The target is a DUF3658 domain-containing protein from Geobacteraceae, possibly just one domain of it.

Target sequence: MTKKEEFQSDQPMTPEQRRMVDQLSERDIKEMDQALLSNASSEWCQVARIVTTTMIELDNGRGLPNVYFAERIEHLVREGVLESKEDLTRTRVSEVRFKTK

Starting nanobody, numbered sequentially along the chain: QVQLVESGGGLVQPGGSLRLSCAASRSFTDNIYNGWYRQAPGKERESVASHFPGGYTIYADSVKGRFTISRDNAKNTVYLQMNSLKPEDTAVYYCTTRDLVTKETSWGQGTQVTVSS

Co-folded model of the target and the binder:
């Protein structure tokens, strides 16, 4: 009944989605990152679940794509804020948690 | 339930400094978010500084470079060091905790900060 592949992070953004992303301010990105991190924890969490929950909570009317939220998570892994259980290359599902000592 | 008590507020001149403290009744575990919010009269409460597990921090643009959040796990206390204070920083400051696994959230009662000449 529920489609399990609805949130594929490897789908390219449409031109409209790209324009929306290009218009994001530094403040917008900080708000998104704070919301994403608020839905993560020290326990392994599926990226798809974090993205879905965050998109529902933000409800900012912009219609930003879930692939961009997933790219922000990948960025947070690269910066050492989160760590990934698997390589965050173009896979359908991966898990992250806060990187601590 | 975690109980939080803020202290360190007061009256200060522009350009001055204050250090707010938030004492918690329970130790901070690896899943605890800590935050400082503020609310000026007639405005909505806004995020000022956030501290995530692992020590990652986020600041509102209006305070970046002037305010620093820190956490002392041995003392169960979160601090907000506020430097170069401006009249627009005048507000009631609240500390908060959130367990990022259970989603349990606690708030302090607030401490007034007034920046005026």
């Amino acid at each position: 009944m529920t489609k399990k592949e609805e949130f594929q992070s490897d789908q390219p953004m449409t031109p409209e989605q790209r324009r929306m992303v290009d218009q994001l301010s530094e403040r917008d990105i900080k708000e998104m990152d704070q919301a994403l991190l608020s839905n993560a924890s020290s326990e392994w969490c599926q990226v798809a679940r974090i993205v879905t929950t965050t998109m529902i909570e933000l409800d900012n009317g912009r219609g930003l794509p879930n692939v961009y939220f997933a790219e922000r998570i990948e960025h947070l892994v690269r910066e050492g804020v989160l760590e990934s259980k698997e390589d965050l290359t173009r896979t359908r599902v991966s898990e992250v948690r806060f990187k601590t000592k | 339930q975690v109980q939080l008590v803020e202290s360190g507020g007061g009256l200060v001149q522009p350009g001055g400094s204050l250090r707010l403290s938030c004492a918690a009744s329970r130790s901070f575990t690896d899943n605890i978010y800590n935050g400082w919010y503020r609310q000026a009269p007639g405005k909505e409460r806004e995020s000022v500084a956030s501290h995530f597990p692992g020590g990652y921090t986020i600041y509102a643009d209006s305070v970046k470079g002037r305010f620093t959040i820190s956490r002392d796990n041995a003392k169960n206390t979160v601090y907000l060091q506020m430097n170069s204070l401006k009249p627009e920083d005048t507000a009631v400051y609240y500390c908060t905790t959130r367990d990022l696994v259970t989603k349990e959230t606690s708030w302090g009662q607030g401490t007034q900060v007034t920046v005026s000449s």

All structures and effects on binding here are a model's predictions, and none has been measured.

The first trial is Tyr59Gln, in the binder's CDR2, and we'd expect this variant to bind far more weakly than the incumbent, the starting design. Tyr59 only grazes the target's Lys30, yet with glutamine there the model cannot place the binder reliably. So marginal a contact does not explain the loss.

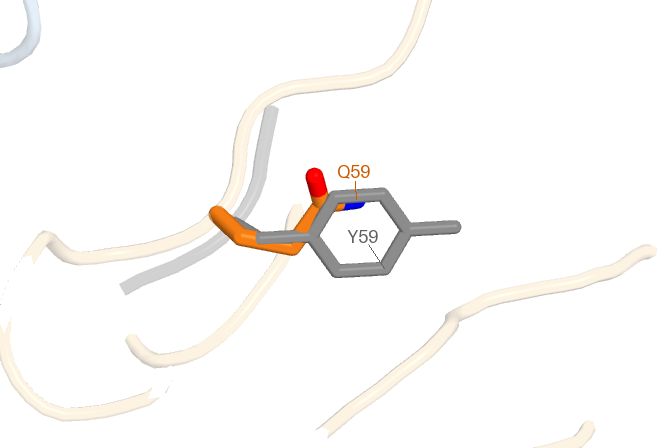
Tyr59Gln, with no target residue near enough to draw; close-ups show the old side chain in gray, the new in orange and target residues in blue. Only one of the repeated predictions is pictured each time, with dashes for its possible hydrogen bonds; only those that persist from model to model count as bonds in the text.

Trial 2 pairs Pro53Leu in CDR2 with Leu100Phe in CDR3, which renders the modelled binder much less sticky. Pro53 and Leu100 both rest against Phe98, on a strand of the target, and Leu100 also meets the target's Ser38 and Ser41. No dependable complex emerges. Both replacements add bulk around the same ring, so crowding from either is plausible.

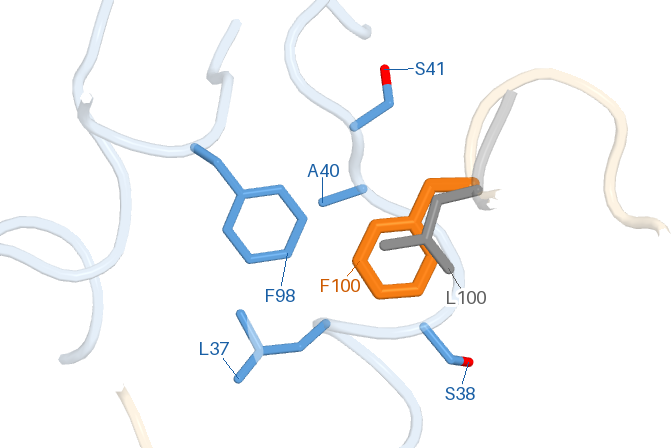
Leu100Phe with the target's Leu37, Ser38, Ser41 and Phe98.

Trial 3 makes Pro53Val and Gly54Ala in CDR2, and together they appear strongly unfavorable to predicted binding. In the incumbent, Pro53 lies on the target's Phe98 and Gly54 brushes its Lys99 and Thr100; the variant's placement is uncertain. Proline restrains a backbone and glycine permits unusual angles, so replacing them may reshape the loop.

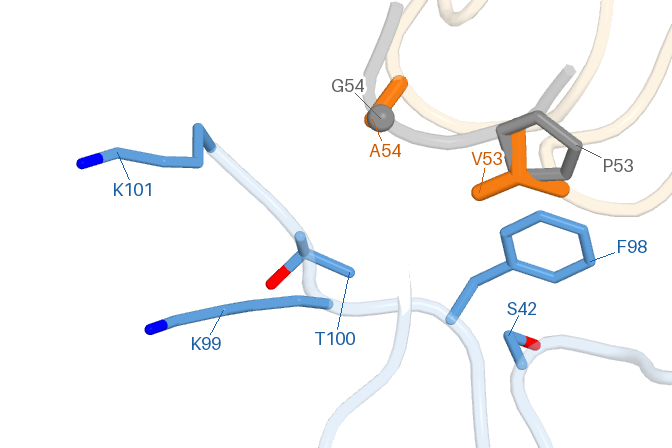
Pro53Val and Gly54Ala near the target's Phe98, Lys99 and Thr100.

Trial 4 tests Leu100Phe alone, and we'd expect much weaker binding than the incumbent's. The binder again has no settled position, so this replacement could by itself account for trial 2. The space that leucine fills among the target's Ser38, Ser41 and Phe98 probably cannot take a larger, rigid ring, even though it is also hydrophobic.

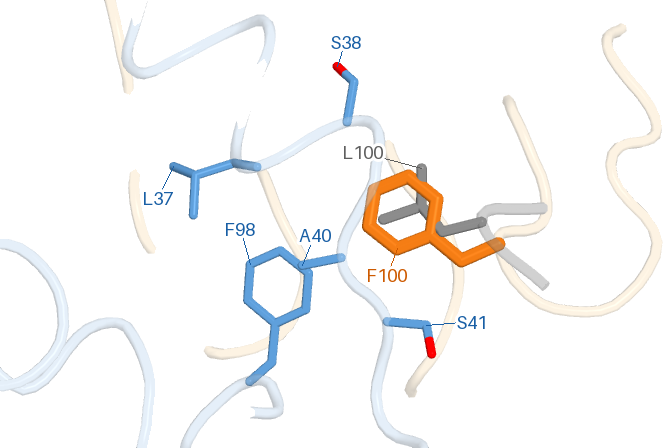
Leu100Phe laid onto the incumbent's pose, with the target's Ser38, Ser41 and Phe98.

In trial 5, Asn31Asp in CDR1 makes the binder stickier in the prediction. Like asparagine, aspartate sits against the target's loop residue Ser42 and hydrogen-bonds to its side chain and backbone. A carboxylate is a stronger acceptor than an amide, which may suit this serine. Elsewhere, the binder's framework Tyr37 gains a hydrogen bond to the target's Gln34, while the binder's Asp30 loses its backbone bond to Ser42, so the benefit need not be purely local. This variant becomes the incumbent.

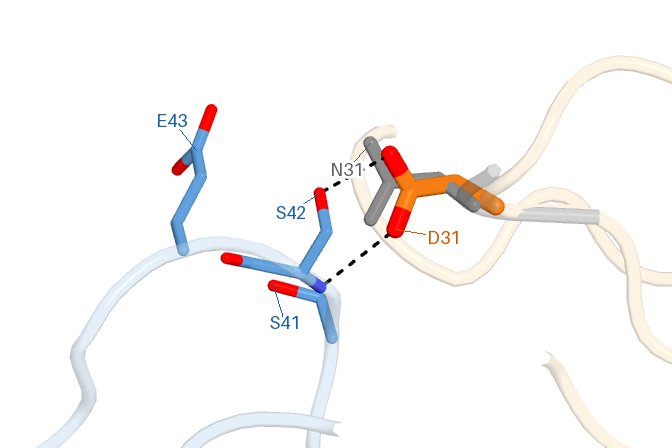
Asn31Asp with the target's Ser41, Ser42 and Glu43.

Trial 6 combines Ser50Thr in CDR2 with Leu100Arg in CDR3, a pair that appears to disfavor computed binding heavily. The incumbent's Ser50 hydrogen-bonds to the target's Gln34, and its Leu100 nestles against the target's Phe98; the variant cannot be positioned with any certainty. Threonine keeps the hydroxyl but adds a methyl, while arginine brings length and charge to a site that seems to fit leucine. Either could be responsible.

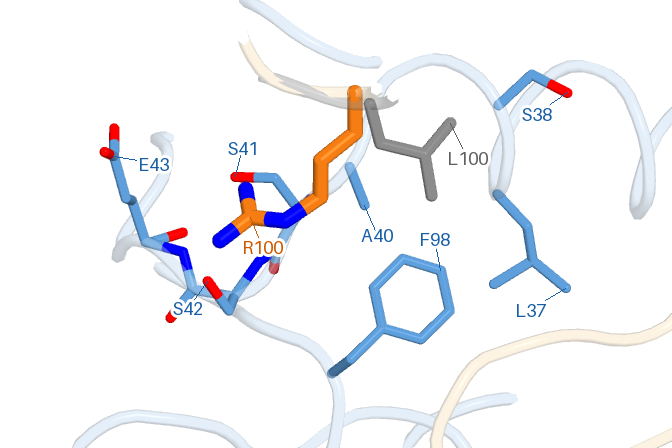
Leu100Arg laid onto the incumbent's pose, with the target's Ser38, Ser41, Glu43 and Phe98.

Trial 7 reverts CDR1 with Asp31Asn and adds Val101Asn in CDR3, and we'd expect weaker binding. The binder's residue 31 gives up its hydrogen bonds to the target's Ser42 and now only skims it. The new Asn101 bonds to that serine's side chain and backbone instead, leaving valine's contact with the target's Glu43 behind. Handing Ser42 from one loop to the other seems a poor exchange, consistent with the preference for aspartate in trial 5.

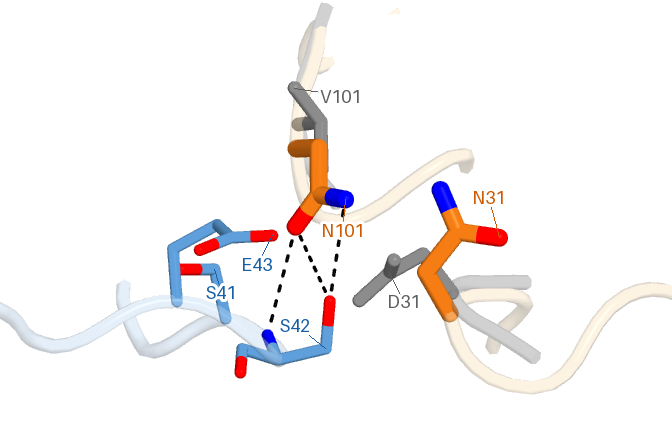
Val101Asn and Asp31Asn with the target's Ser41, Ser42 and Glu43.

In trial 8, Tyr33Leu in CDR1 and Pro53Leu in CDR2 leave the modelled binder far less sticky. Tyr33 has only a glancing contact with the target's Gln34, whereas Pro53 sits directly on the target's Phe98. The variant gives no trustworthy complex. Losing the proline is the likelier cause, though the trial does not separate the two.

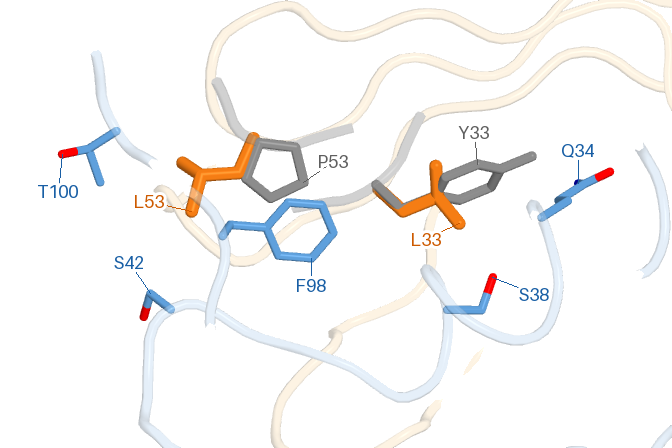
Pro53Leu and Tyr33Leu with the target's Gln34, Ser38 and Phe98.

Trial 9 makes Tyr56Ser in CDR2 and Val101Ser in CDR3, which together appear very damaging to predicted binding. Tyr56 covers the target's hydrophobic Leu37 and Val81, and the binder's Val101 leans on the target's Glu43. With the serines, the docking is unresolved. Serine is small and polar, so the loss of tyrosine's broad nonpolar surface is a reasonable suspect.

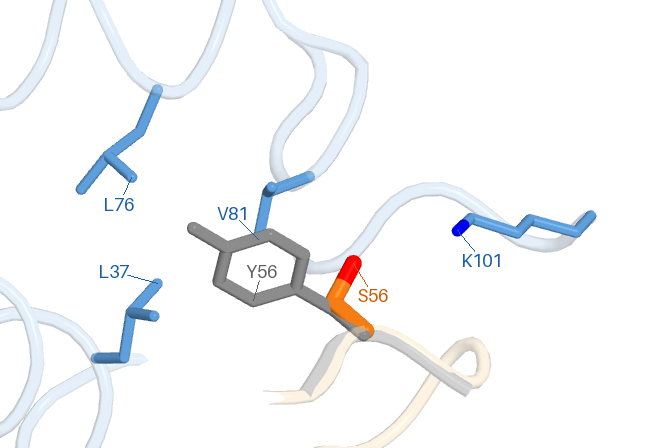
Tyr56Ser with the target's Leu37, Leu76 and Val81.

For trial 10, Tyr59Phe in CDR2 with Lys103Ala in CDR3, we'd expect binding far below the incumbent's. Tyr59 by now makes a backbone hydrogen bond to the target's Lys30, and Lys103 lightly contacts the target's Ser38, Asn39 and Ala40. The model finds no convincing arrangement for the variant. Phenylalanine could keep a backbone bond and the lysine's contacts are slight, so the size of the drop is unexplained.

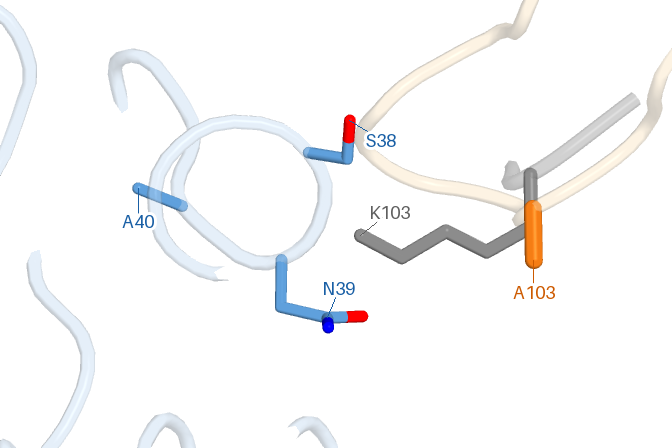
Lys103Ala with the target's Ser38, Asn39 and Ala40.

In trial 11, Ile58His in CDR2 renders the binder much less sticky in the model. Ile58 lies along a target helix, against Lys30, Asp33 and Gln34, and with histidine the binder's location becomes doubtful. Although these target residues are polar, their carbon stems offer a nonpolar surface, which a branched aliphatic side chain probably fits better than a flat, polar ring.

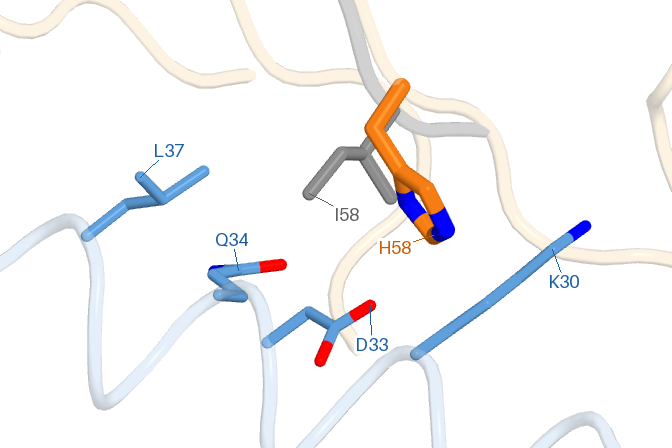
Ile58His laid onto the incumbent's pose, with the target's Lys30, Asp33, Gln34 and Leu37.

Trial 12 joins Tyr56Leu and Tyr59Phe in CDR2, and the pair appears to weaken predicted binding severely. Neither residue 56's contact with the target's Leu37 and Val81 nor residue 59's backbone bond to the target's Lys30 can be assessed, since no reliable complex forms. Leucine may lack the ring's reach, but Tyr59Phe also features in trial 10 and could be the cause in both.

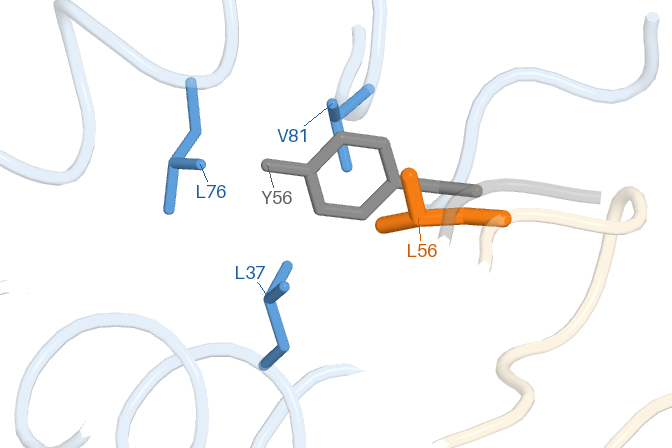
Tyr56Leu with the target's Leu37, Leu76 and Val81.

Trial 13 brings back Tyr59Gln alongside Val101Arg in CDR3, and we'd expect stronger binding than the incumbent's. Gln59 keeps the backbone hydrogen bond to the target's Lys30. Arg101 lies against the target's Glu43 as valine does, but supplies a complementary charge, a plausible source of the gain although no salt bridge is seen in this model. The bond from the binder's Tyr37 to the target's Gln34 is lost. Given trial 1, the effect of Gln59 seems to depend on the surrounding sequence, and neither replacement can take sole credit. Both join Asp31 in the new incumbent.

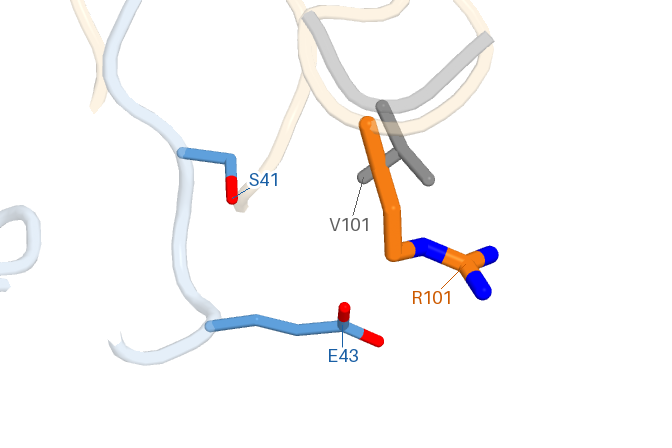
Val101Arg with the target's Ser41 and Glu43.

In trial 14, Tyr33His in CDR1 and Phe52Ala in CDR2 make the computed binder far less sticky. Tyr33 is at the fringe of the target's Gln34, while Phe52 spans the target's Gln34, Leu37 and Phe98, linking helix and strand. The variant has no well-defined binding position. Cutting that ring back to a methyl probably hollows out the interface, though histidine may contribute.

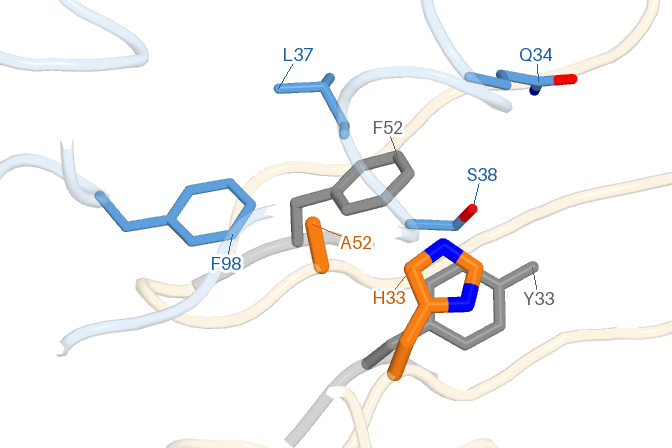
Phe52Ala and Tyr33His with the target's Gln34, Leu37, Ser38 and Phe98.

Trial 15 makes Ser50Asn and Pro53Arg in CDR2, which jointly appear to disfavor predicted binding by a wide margin. Ser50 normally hydrogen-bonds to the target's Gln34 and Pro53 abuts its Phe98, but the model cannot dock this variant convincingly. Asparagine may be too long for the same bond, and arginine would put a flexible, charged chain near the target's Arg97 and Lys99.

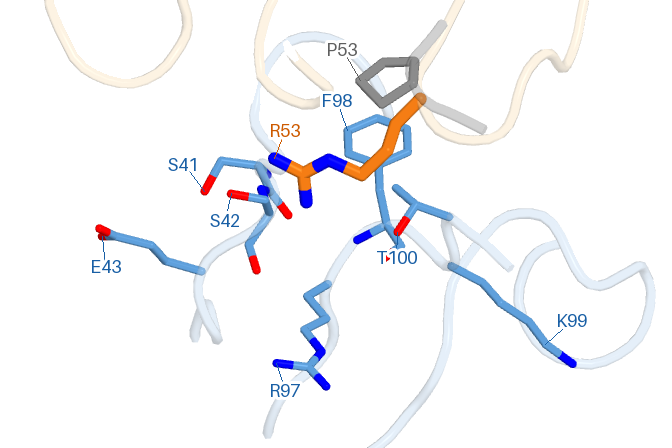
Pro53Arg laid onto the incumbent's pose, with the target's Arg97, Phe98 and Lys99.

For trial 16, Asp30Met with Tyr33Ala in CDR1, we'd expect binding stronger than the incumbent's. The binder's residue 30 moves from the target's Thr100 to rest on its Ser42, and Ala33 has no lasting target contact. In the framework, Tyr37 regains its hydrogen bond to the target's Gln34, and Asp61 settles against the target's Glu26 and Lys30. Methionine's flexible chain, the room freed by alanine, or both may let the binder seat more closely. The tyrosine is dispensable here, which points toward its partner replacements in trials 8 and 14. Both replacements carry forward.

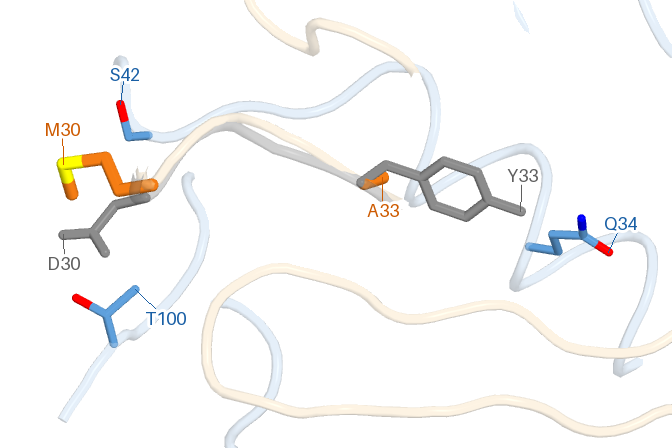
Asp30Met and Tyr33Ala with the target's Gln34, Ser42 and Thr100.

In trial 17, Gly55Asp in CDR2 leaves the modelled binder about as sticky as before. Glycine has no steady partner, and aspartate just reaches the target's Lys101 without forming a salt bridge. The binder's Asp61 also loses its close fit against the target's Lys30. The position seems too peripheral for the charge to help, and the incumbent stays.

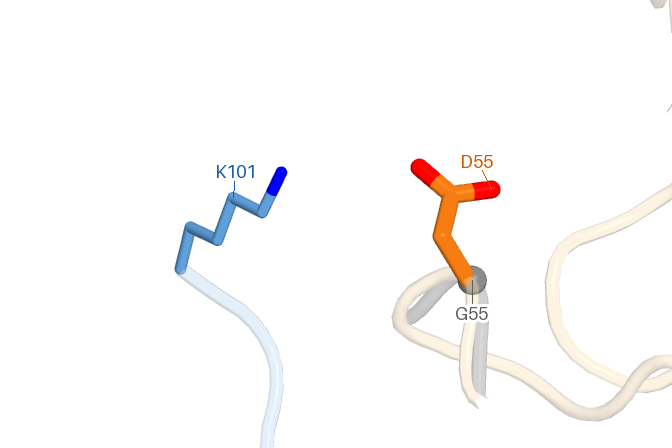
Gly55Asp with the target's Lys101.

Trial 18 pairs Asp31Thr in CDR1 with Gly54Ala in CDR2, and together they appear highly unfavorable to predicted binding. The incumbent's Asp31 hydrogen-bonds to the target's Ser42 and its Gly54 skirts the target's Lys99 and Thr100; the variant's position is indeterminate. Threonine lacks the carboxylate's reach and charge, and alanine may strain the turn, as suspected in trial 3. Their effects cannot be separated.

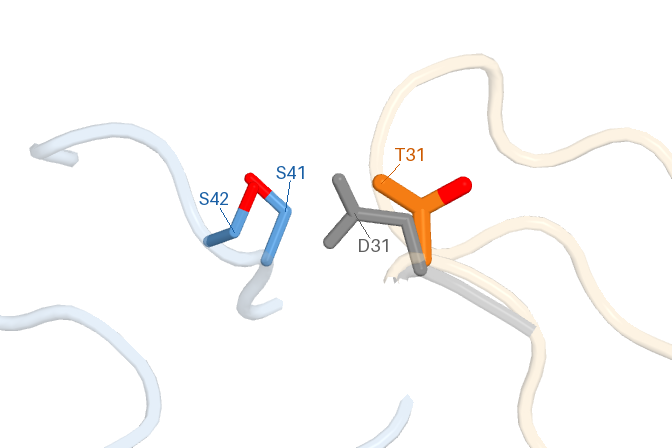
Asp31Thr laid onto the incumbent's pose, with the target's Ser41 and Ser42.

The best design is the one from trial 16, carrying Asp30Met, Asn31Asp, Tyr33Ala, Tyr59Gln and Val101Arg. It is predicted to bind far better than the start, with a confidently modelled interface.

Final sequence: QVQLVESGGGLVQPGGSLRLSCAASRSFTMDIANGWYRQAPGKERESVASHFPGGYTIQADSVKGRFTISRDNAKNTVYLQMNSLKPEDTAVYYCTTRDLRTKETSWGQGTQVTVSS

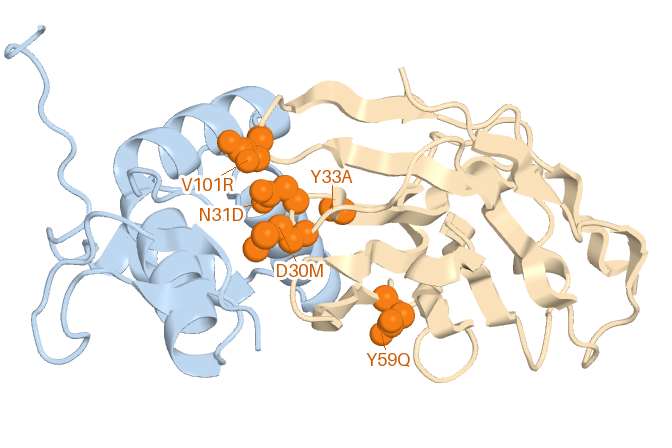
The final complex, with the target in pale blue, the binder in pale orange and side chains that differ from the start as orange spheres.

Against this target, the predictions favor a closely fitted hydrophobic center. The binder's Phe52, Pro53 and Leu100 gather around the target's Phe98, its Tyr56 covers the target's Leu37 and Val81, and its Ile58 lies along the helix. The clearest evidence is for leucine over phenylalanine at 100 and isoleucine over histidine at 58. The rings at 52 and 56, the Pro53–Gly54 turn and the small hydroxyl at 50 also look worth keeping, though they are only ever replaced in pairs.

Around that center, the predictions favor matched polar groups. The target's Ser42 prefers a carboxylate at binder position 31, with Met30 alongside, and its Glu43 forms a salt bridge with the binder's Arg101 in the final model. The target's Gln34 hydrogen-bonds to the binder's Tyr37, Ser47 and Ser50, and its Ser38 and Asn39 are held by the binder's Arg98, with Lys103 also bonding to the Asn39 backbone. The binder's Asp61 and Lys64 form salt bridges with the target's Lys30 and Glu26 respectively, although each also sits near a like charge.

The models leave room for alanine at binder position 33 and aspartate at 55, while position 59 bonds through its backbone yet responds unpredictably to replacement. What they suggest avoiding is extra bulk or charge beside the target's Phe98, smaller side chains in place of the rings over its Leu37, and changes to the CDR2 turn at 53 and 54.